# Antibody substitutions against an HMA domain-containing protein

The target is an HMA domain-containing protein from Beutenbergiaceae.

Target sequence: MTTLTTIDVTGMTCGHCVSAVTNELNEVDGVERVTVELVNGGTSHVTVFSDDELPADALRAAIDEAGYETTGIESHDAEQEFEQLAQVREHEAEKDS

Starting antibody Fv, with heavy chain (HC) and light chain (LC) each numbered sequentially: VH: EVQLVESGGGVVQPGRSLRLSCAASGFTVKDRGMHWVRQAPGRGLEWVAVIKAFSTKTHYVDSVKGRFTISRDNSKNTLYLQMNSLRAEDTAVYFCASPKLGVGRALAYWGQGTLVTVSS VL: DIQMTQSPSSLSASVGDRVTITCRASQSIDDRLNWYQQKPGKAPNLLIFAADNLESGVPSRFSGSGSGTEFTLTISSLQPEDFAAYYCLQGLEYPLTFGQGTRLEIK

Computed backbone of the complex, before any changes:
Amino acid sequence: MTTLTTIDVTGMTCGHCVSAVTNELNEVDGVERVTVELVNGGTSHVTVFSDDELPADALRAAIDEAGYETTGIESHDAEQEFEQLAQVREHEAEKDS
Amino acid sequence: EVQLVESGGGVVQPGRSLRLSCAASGFTVKDRGMHWVRQAPGRGLEWVAVIKAFSTKTHYVDSVKGRFTISRDNSKNTLYLQMNSLRAEDTAVYFCASPKLGVGRALAYWGQGTLVTVSS
Amino acid sequence: DIQMTQSPSSLSASVGDRVTITCRASQSIDDRLNWYQQKPGKAPNLLIFAADNLESGVPSRFSGSGSGTEFTLTISSLQPEDFAAYYCLQGLEYPLTFGQGTRLEIK
Repeated sequence: MTTLTTIDVTGMTCGHCVSAVTNELNEVDGVERVTVELVNGGTSHVTVFSDDELPADALRAAIDEAGYETTGIESHDAEQEFEQLAQVREHEAEKDS
Repeated sequence: EVQLVESGGGVVQPGRSLRLSCAASGFTVKDRGMHWVRQAPGRGLEWVAVIKAFSTKTHYVDSVKGRFTISRDNSKNTLYLQMNSLRAEDTAVYFCASPKLGVGRALAYWGQGTLVTVSS
Repeated sequence: DIQMTQSPSSLSASVGDRVTITCRASQSIDDRLNWYQQKPGKAPNLLIFAADNLESGVPSRFSGSGSGTEFTLTISSLQPEDFAAYYCLQGLEYPLTFGQGTRLEIK
């Protein structure tokens, strides 16, 4: 079962920041994939994929080692998130004209 | 209160092995990046190795790769440095060190060091 | 590897003086520069992290500045306890690398 963990991160300003965060998170045991939605000057959103829920402290430590600040962490069951996302996509596709 | 106490230093001949220990209190060694830093007599500081927080990932300075192994034992809350094939240039005081949250890779906590002397 | 060049190598100064120590990186390290103080026979102490952030418990006469490749540590009014060795450390990438150090002595 795949776990999605979303991390709110401040202080990121560029693509180099994305690489730094991605590299540090990938070095945490259990991290399978990382995606980053960069919001320059605001709160960026990091998604971490793993089989099991990861310790929040491990994710905070990785973000801190990359040089940025964590302002929120949430974990979700990926199956539940995929089902919700699929329903949203179906509604968005139906609304397109 | 965070404390780091190194032990295991001594005088050894070139080509021999030595294992350093760093006993930690006030935090769990699994939860922090744990580092070794050395200082040759009368010389500056040299970073040696890290074992990453919540991870098996390690990094080393080039001069010790293949000879030194950093590890930890979480049940004993202890960091180790296995030093094989020792050379005279490895002579130094060895410190263990660790960051804290909010300082990135800055080393906020330090032990008092243990002396390793490699000589014939 | 990133090379850190620190200047001066040694410095003589009097109590009350303003002192500046410089550290230059061989390539940009953004703000990932840390400063340490080390007294004889002791472990280093963290003074400043991320170029200009003062560590808890460090006197306000210490300050840091710079970004990219050039960084400075300033002591605004030197005190007797400030005579020590000072090191910069880049924390951007492994291997972490120190400058060669600056020995600050009483004139």

All structures and binding effects described here are computed predictions, and none has been measured.

## Step 1: HC F54Y and T56G

Predicted affinity decreases. In CDR-H2, HC Phe54 and HC Thr56 both hydrogen-bond through their backbones to target Asp29, and neither replacement does. HC Tyr54 still lies against target Asp57 and Ala58, but trades Pro55 for Ala61. HC Ser55 and HC His59 also release target Glu27, and HC Lys52 loses its salt bridge to Glu65, although LC Tyr94 gains a hydrogen bond there. Flexible glycine may loosen the loop, but the two substitutions cannot be separated here.

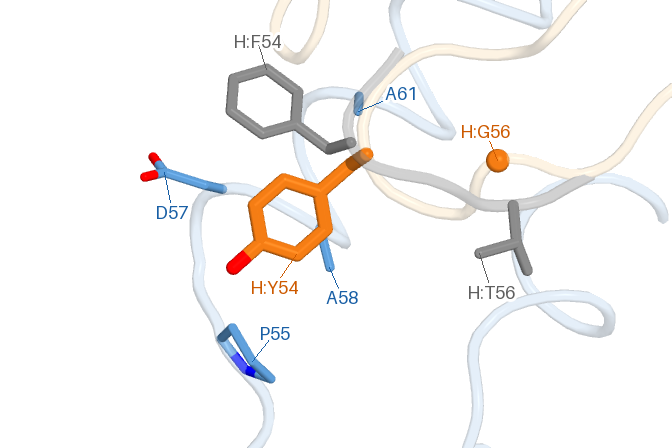
HC F54Y and T56G near target Pro55, Asp57, Ala58 and Ala61, with the old binder laid onto the new pose, old side chains gray, new ones orange and target residues blue. Each close-up shows one of several predicted models, with close polar atoms joined by dashes; some don't hold up in repeat predictions, and the text doesn't count them.

## Step 2: HC T56Q and G102K

The modelled interaction gets weaker. In CDR-H3, HC Lys102 forms a salt bridge with target Glu69, but lacks the glycine's backbone hydrogen bond to Asp64. HC Gln56 only grazes target Asp29, and HC Phe54 loses its bond to that residue too. The new charge pair and an added bond from LC Asp30 to target His16 apparently cannot repay these backbone losses.

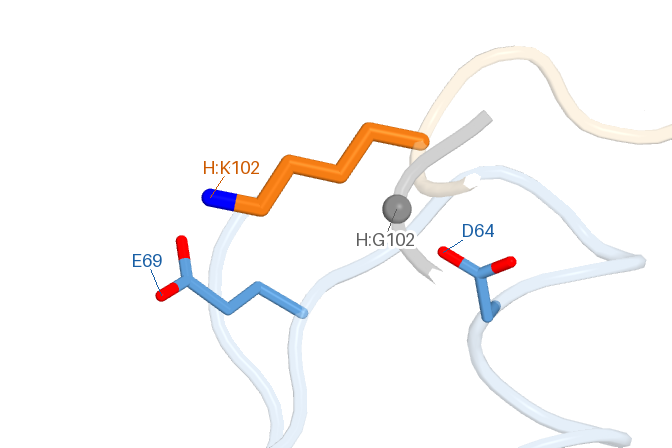
HC G102K with target Asp64 and Glu69.

## Step 3: HC H59R, HC R105H and LC R32H

Predicted affinity is lower. HC Arg59 turns a hydrogen bond with target Glu27 into a salt bridge, but HC Lys52 loses its own bridge to that glutamate. HC His105 offers only a hydrogen bond to target Glu24, where arginine made a salt bridge and lay against Glu65. In CDR-L1, LC His32 drops the arginine's bonds to target Tyr68 and the Ala66 backbone. Shorter and mostly uncharged, histidine probably stands in poorly for arginine on this acidic surface.

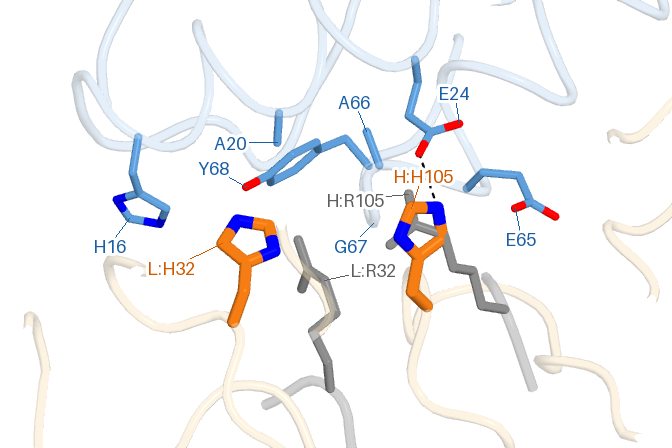
HC R105H and LC R32H with target His16, Ala20, Glu24, Glu65, Ala66, Gly67 and Tyr68.

## Step 4: HC G104L and LC D30L

Predicted affinity falls sharply, and the complex cannot be modelled reliably. LC Asp30 only brushes target His16 in the working design, whereas HC Gly104 hydrogen-bonds through its backbone to Asp64. Such a close approach to the target helix may leave little room for leucine, though there are no dependable new contacts to confirm this.

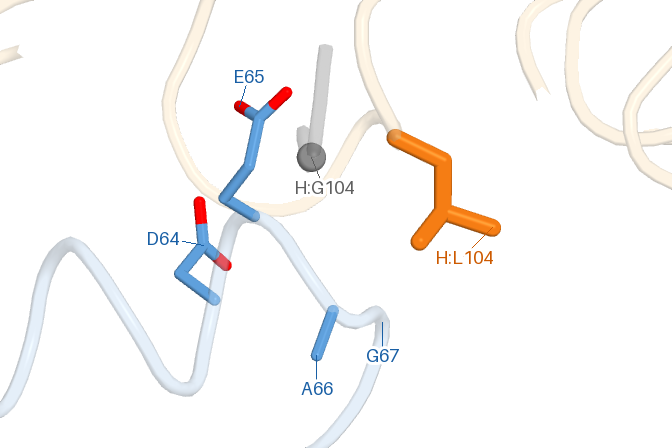
HC G104L with target Asp64, Glu65, Ala66 and Gly67.

## Step 5: HC P99V and L101D

Predicted affinity is essentially unchanged. HC residue 99 skims target Glu65 as either proline or valine. HC Leu101 rests against target Arg60 and Asp64, while the shorter aspartate hardly reaches Asp64. The contacts do not explain why losing this packing costs so little. The starting sequence remains the working design.

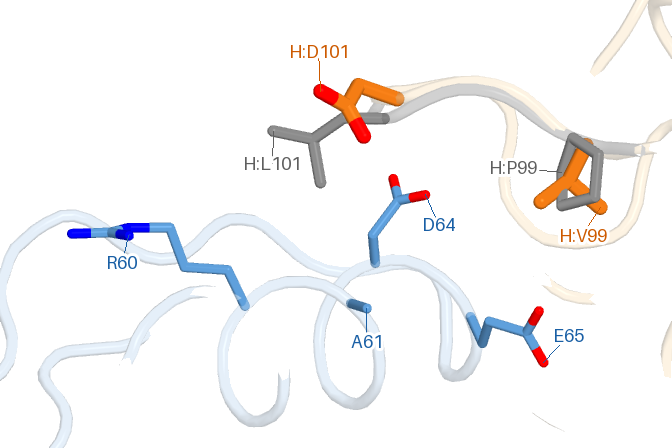
HC L101D and P99V with target Arg60, Ala61, Asp64 and Glu65.

## Step 6: HC S55D, HC G104L and LC L92P

This combination is computed to be highly unfavorable, and no trustworthy arrangement emerges. HC Ser55 normally hydrogen-bonds to the backbone of target Glu27, so aspartate would bring negative charge to an acidic patch. Leucine again replaces HC Gly104 beside target Asp64. LC Leu92 has little contact beyond a touch on target His16, but proline could distort CDR-L3. Any of these might contribute.

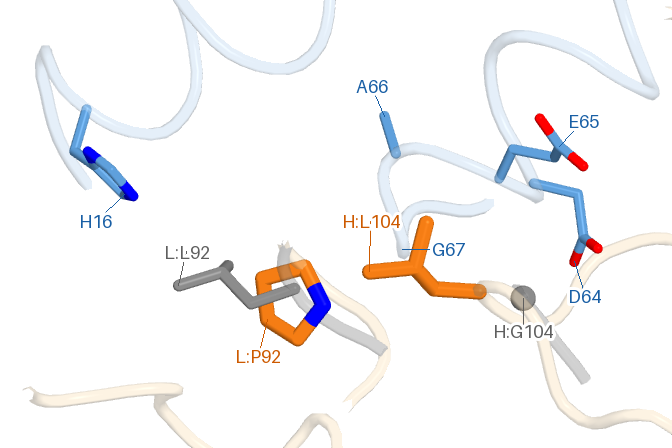
HC G104L and LC L92P, laid onto the earlier design's pose, with target His16, Asp64, Glu65, Ala66 and Gly67.

## Step 7: HC G104I and R105Y

The modelled interaction gets much weaker, leaving the binder's placement uncertain. Isoleucine adds branched bulk where HC Gly104 meets target Asp64, and tyrosine removes the charge that pairs HC Arg105 with Glu24. Crowding and the missing charge are both plausible causes.

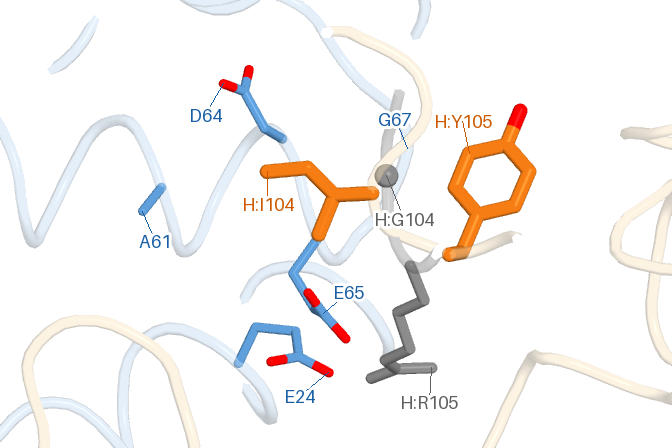
HC G104I and R105Y with target Glu24, Ala61, Asp64, Glu65 and Gly67.

## Step 8: HC F54Y, L101Y and V103Q

Predicted affinity increases, and this becomes the working design. HC Tyr54 keeps the backbone bond to target Asp29 and the packing on Asp57 and Ala58. HC Tyr101 covers target Arg60 and Asp64 as leucine did, HC Gln103 stays as peripheral as valine, and LC Tyr94 gains a hydrogen bond to target Glu65. Tyrosine's broad ring and polar tip may suit these charged surfaces, but no single substitution can take the credit. F54Y also appeared in step 1, which casts suspicion on its partner there, T56G.

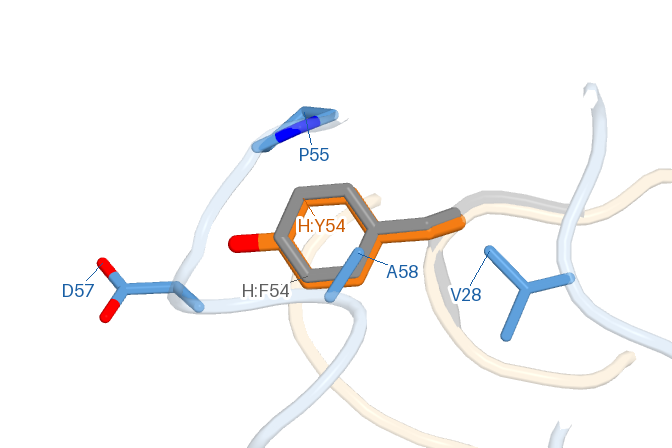
HC F54Y with target Val28, Pro55, Asp57 and Ala58.

## Step 9: HC Y54M and R105D

Predicted affinity is far lower, with no dependable model of the complex. Methionine replaces the flat ring lying on target Asp57 and Ala58 with a flexible chain. HC Arg105 now forms salt bridges with both target Glu24 and Glu65, so aspartate there would be expected to turn attraction into repulsion.

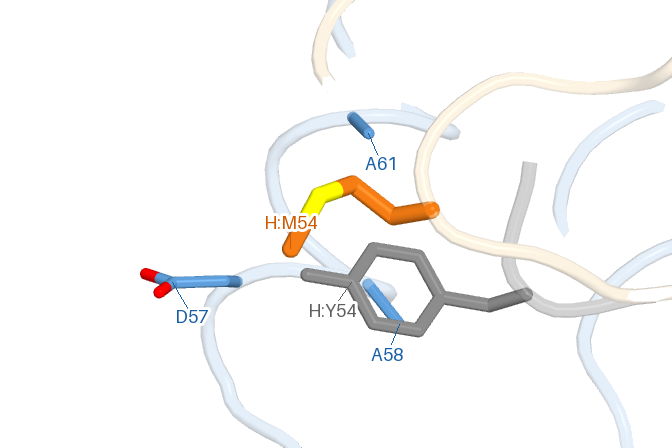
HC Y54M with target Asp57, Ala58 and Ala61.

## Step 10: HC Y54A and Y101L

The modelled interaction weakens greatly. HC Ala54 contacts target Ala58, Ala61 and Ala62, giving up the tyrosine's packing on Asp57 and backbone bond to Asp29. HC Thr56 releases Asp29 as well. HC Leu101 loses target Arg60 and scarcely meets Asp64. Since leucine packed there in the starting design, the missing ring at HC 54 is the likelier cause.

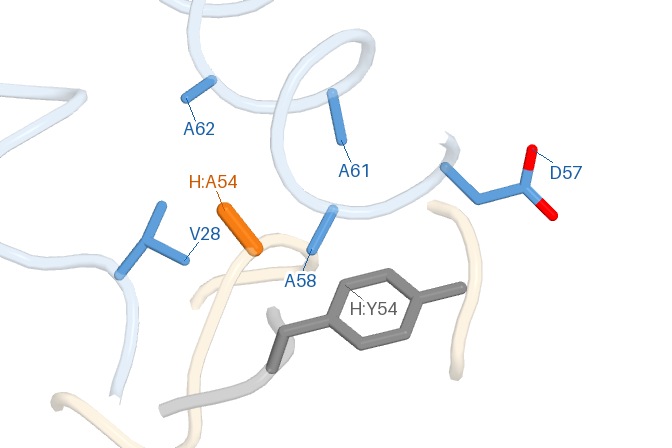
HC Y54A with target Val28, Asp57, Ala58, Ala61 and Ala62.

## Step 11: HC K30Y and LC G91S

This pair is computed to be favorable and joins the working design. Neither original residue contacts the target consistently. HC Tyr30, in CDR-H1, now just reaches target Asp29, while LC Ser91 still makes no lasting contact. HC Tyr54 extends its packing to target Ala61. These modest changes leave the gain largely unexplained, though the loops may be better supported.

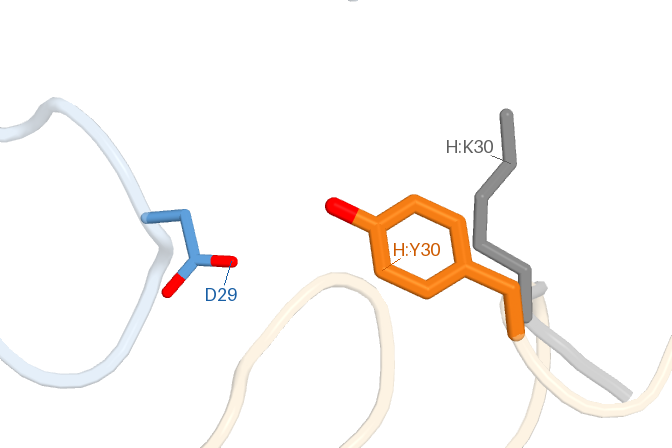
HC K30Y with target Asp29.

## Step 12: HC G104E and LC D30N

Predicted affinity decreases steeply. HC Glu104 keeps the backbone bond to target Asp64 and presses against Ala61 and Glu65, but this puts its negative charge beside that of Glu65. HC Tyr101 moves from target Arg60 and Asp64 to Asp57, and HC His59 releases Glu27, although HC Tyr30 gains a bond to Asp29. LC Asn30 loses the aspartate's faint contact with target His16. Repulsion probably contributes, but the results with leucine and isoleucine suggest that bulk at HC 104 is itself a problem.

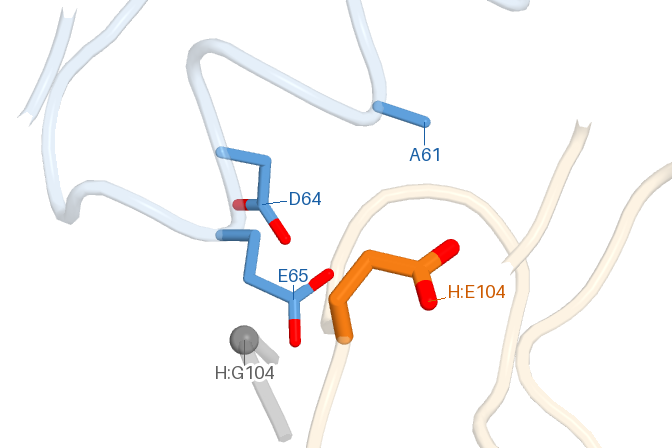
HC G104E with target Ala61, Asp64 and Glu65, the old binder laid onto the new pose.

## Step 13: HC S55N and T56S

With these conservative substitutions, predicted affinity is lower. HC Asn55 lacks the serine's bond to the target Glu27 backbone, and HC Ser56 lacks the threonine's backbone bond to Asp29. The losses spread: HC Tyr54 releases target Asp29, HC Tyr101 leaves Arg60, and HC Gly104 loses its bond to Asp64. The precise shape of CDR-H2 seems to influence how CDR-H3 sits.

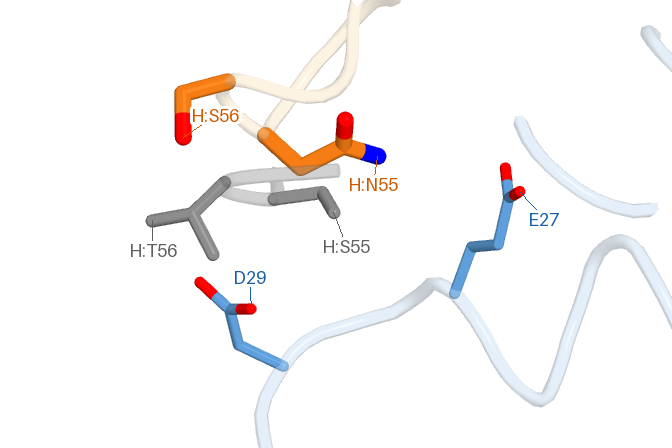
HC S55N and T56S with target Glu27 and Asp29.

## Step 14: HC Y54S and LC D30F

The modelled interaction becomes much weaker. HC Ser54 preserves the backbone bond to target Asp29 but none of the packing on Asp57, Ala58 and Ala61. LC Phe30 settles against target His16, while LC Arg32 loses its bond to Tyr68 and HC Tyr101 leaves Arg60. Together with step 10, this suggests that HC 54 needs a large side chain as well as its backbone bond.

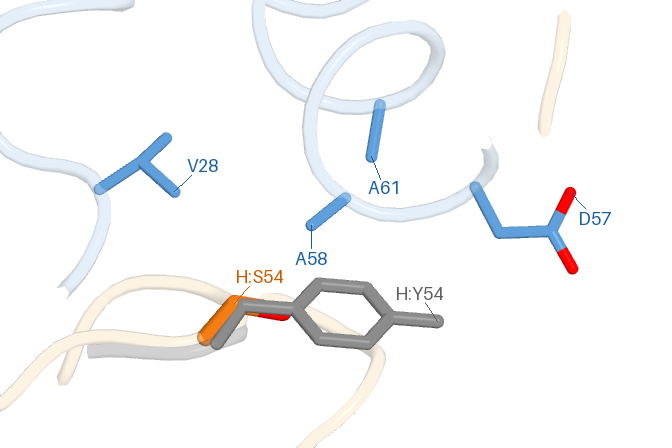
HC Y54S with target Val28, Asp57, Ala58 and Ala61.

## Step 15: HC S55P and LC R32I

These substitutions are computed to be strongly unfavorable, and the binding geometry is unresolved. Proline constrains CDR-H2 and has no hydroxyl to offer the target Glu27 backbone. The isoleucine side chain cannot reproduce the hydrogen bonds from LC Arg32 to target Ala66 and Tyr68. Polar anchors on both chains probably go at once.

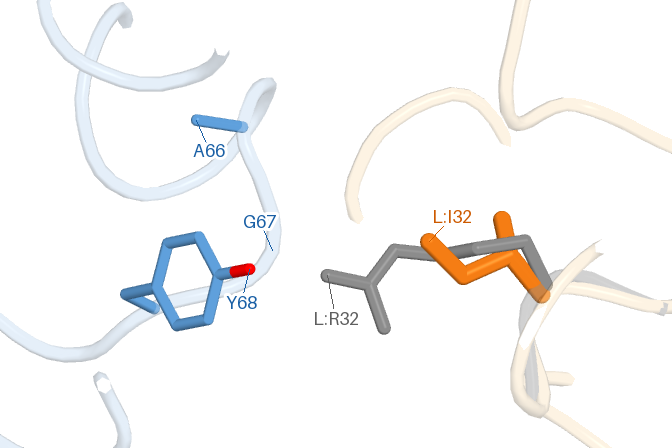
LC R32I, laid onto the earlier design's pose, with target Ala66, Gly67 and Tyr68.

## Step 16: HC D31E and G33A

Predicted affinity is higher, and both CDR-H1 substitutions are kept. HC residue 31 has no persistent target contact before or after, while HC Ala33 adds a light touch on target Glu65. HC Tyr30 now hydrogen-bonds to target Asp29 and HC Lys52 packs against Glu65, though HC Tyr54 leaves Ala61. The benefit may be indirect, coming from better-positioned neighbors.

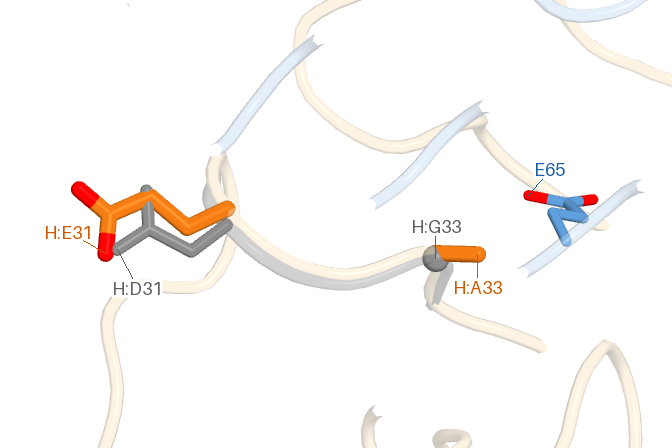
HC G33A and D31E with target Glu65.

## The final design

The design from step 16 is the best overall, with predicted affinity far higher than at the start and a confidently modelled interface. It carries HC K30Y, D31E, G33A, F54Y, L101Y and V103Q, plus LC G91S.

Final sequence: VH: EVQLVESGGGVVQPGRSLRLSCAASGFTVYERAMHWVRQAPGRGLEWVAVIKAYSTKTHYVDSVKGRFTISRDNSKNTLYLQMNSLRAEDTAVYFCASPKYGQGRALAYWGQGTLVTVSS VL: DIQMTQSPSSLSASVGDRVTITCRASQSIDDRLNWYQQKPGKAPNLLIFAADNLESGVPSRFSGSGSGTEFTLTISSLQPEDFAAYYCLQSLEYPLTFGQGTRLEIK

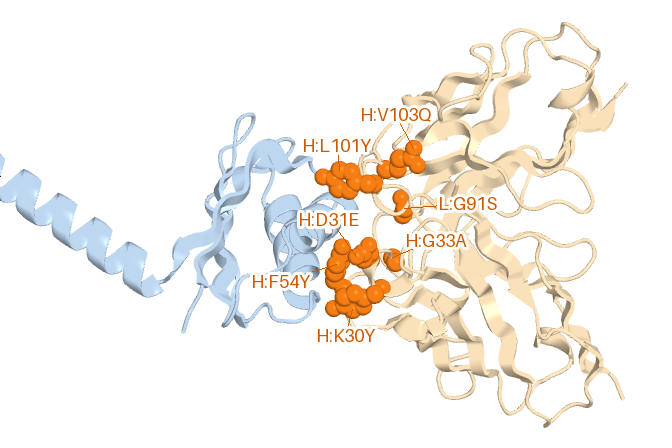
The whole final complex, with the target pale blue, the binder pale orange and side chains that differ from the start as orange spheres.

## What this target wants from a binder

The predictions favor positive charge facing the target's acidic helices. HC Lys52 pairs with target Glu24, Glu27 and Glu65, and HC Arg105 with Glu24 and Glu65. They also favor an aromatic ring at HC 54, lying on target Asp57 and Ala58. Tyrosine fits at HC 101, over target Arg60 and Asp64, although this position appears more tolerant.

Close hydrogen bonding completes the modelled interface. Glycines at HC 102 and 104 bond to target Asp64, HC Ser55 to the Glu27 backbone, and HC Tyr30 and the HC Tyr54 backbone to Asp29. LC Arg32 holds target Ala66 and Tyr68, and LC Tyr94 reaches Glu65. HC Thr56 may help shape its loop, since every variant replacing it has lower predicted affinity.

The predictions argue against bulk at HC 104, acidic side chains at HC 104 or 105, small residues at HC 54, and replacing HC Ser55, HC Arg105 or LC Arg32. Because substitutions always come in groups here, each preference is an inference. Overall, the predictions favor preserving the charged and backbone anchors while refining the residues around them.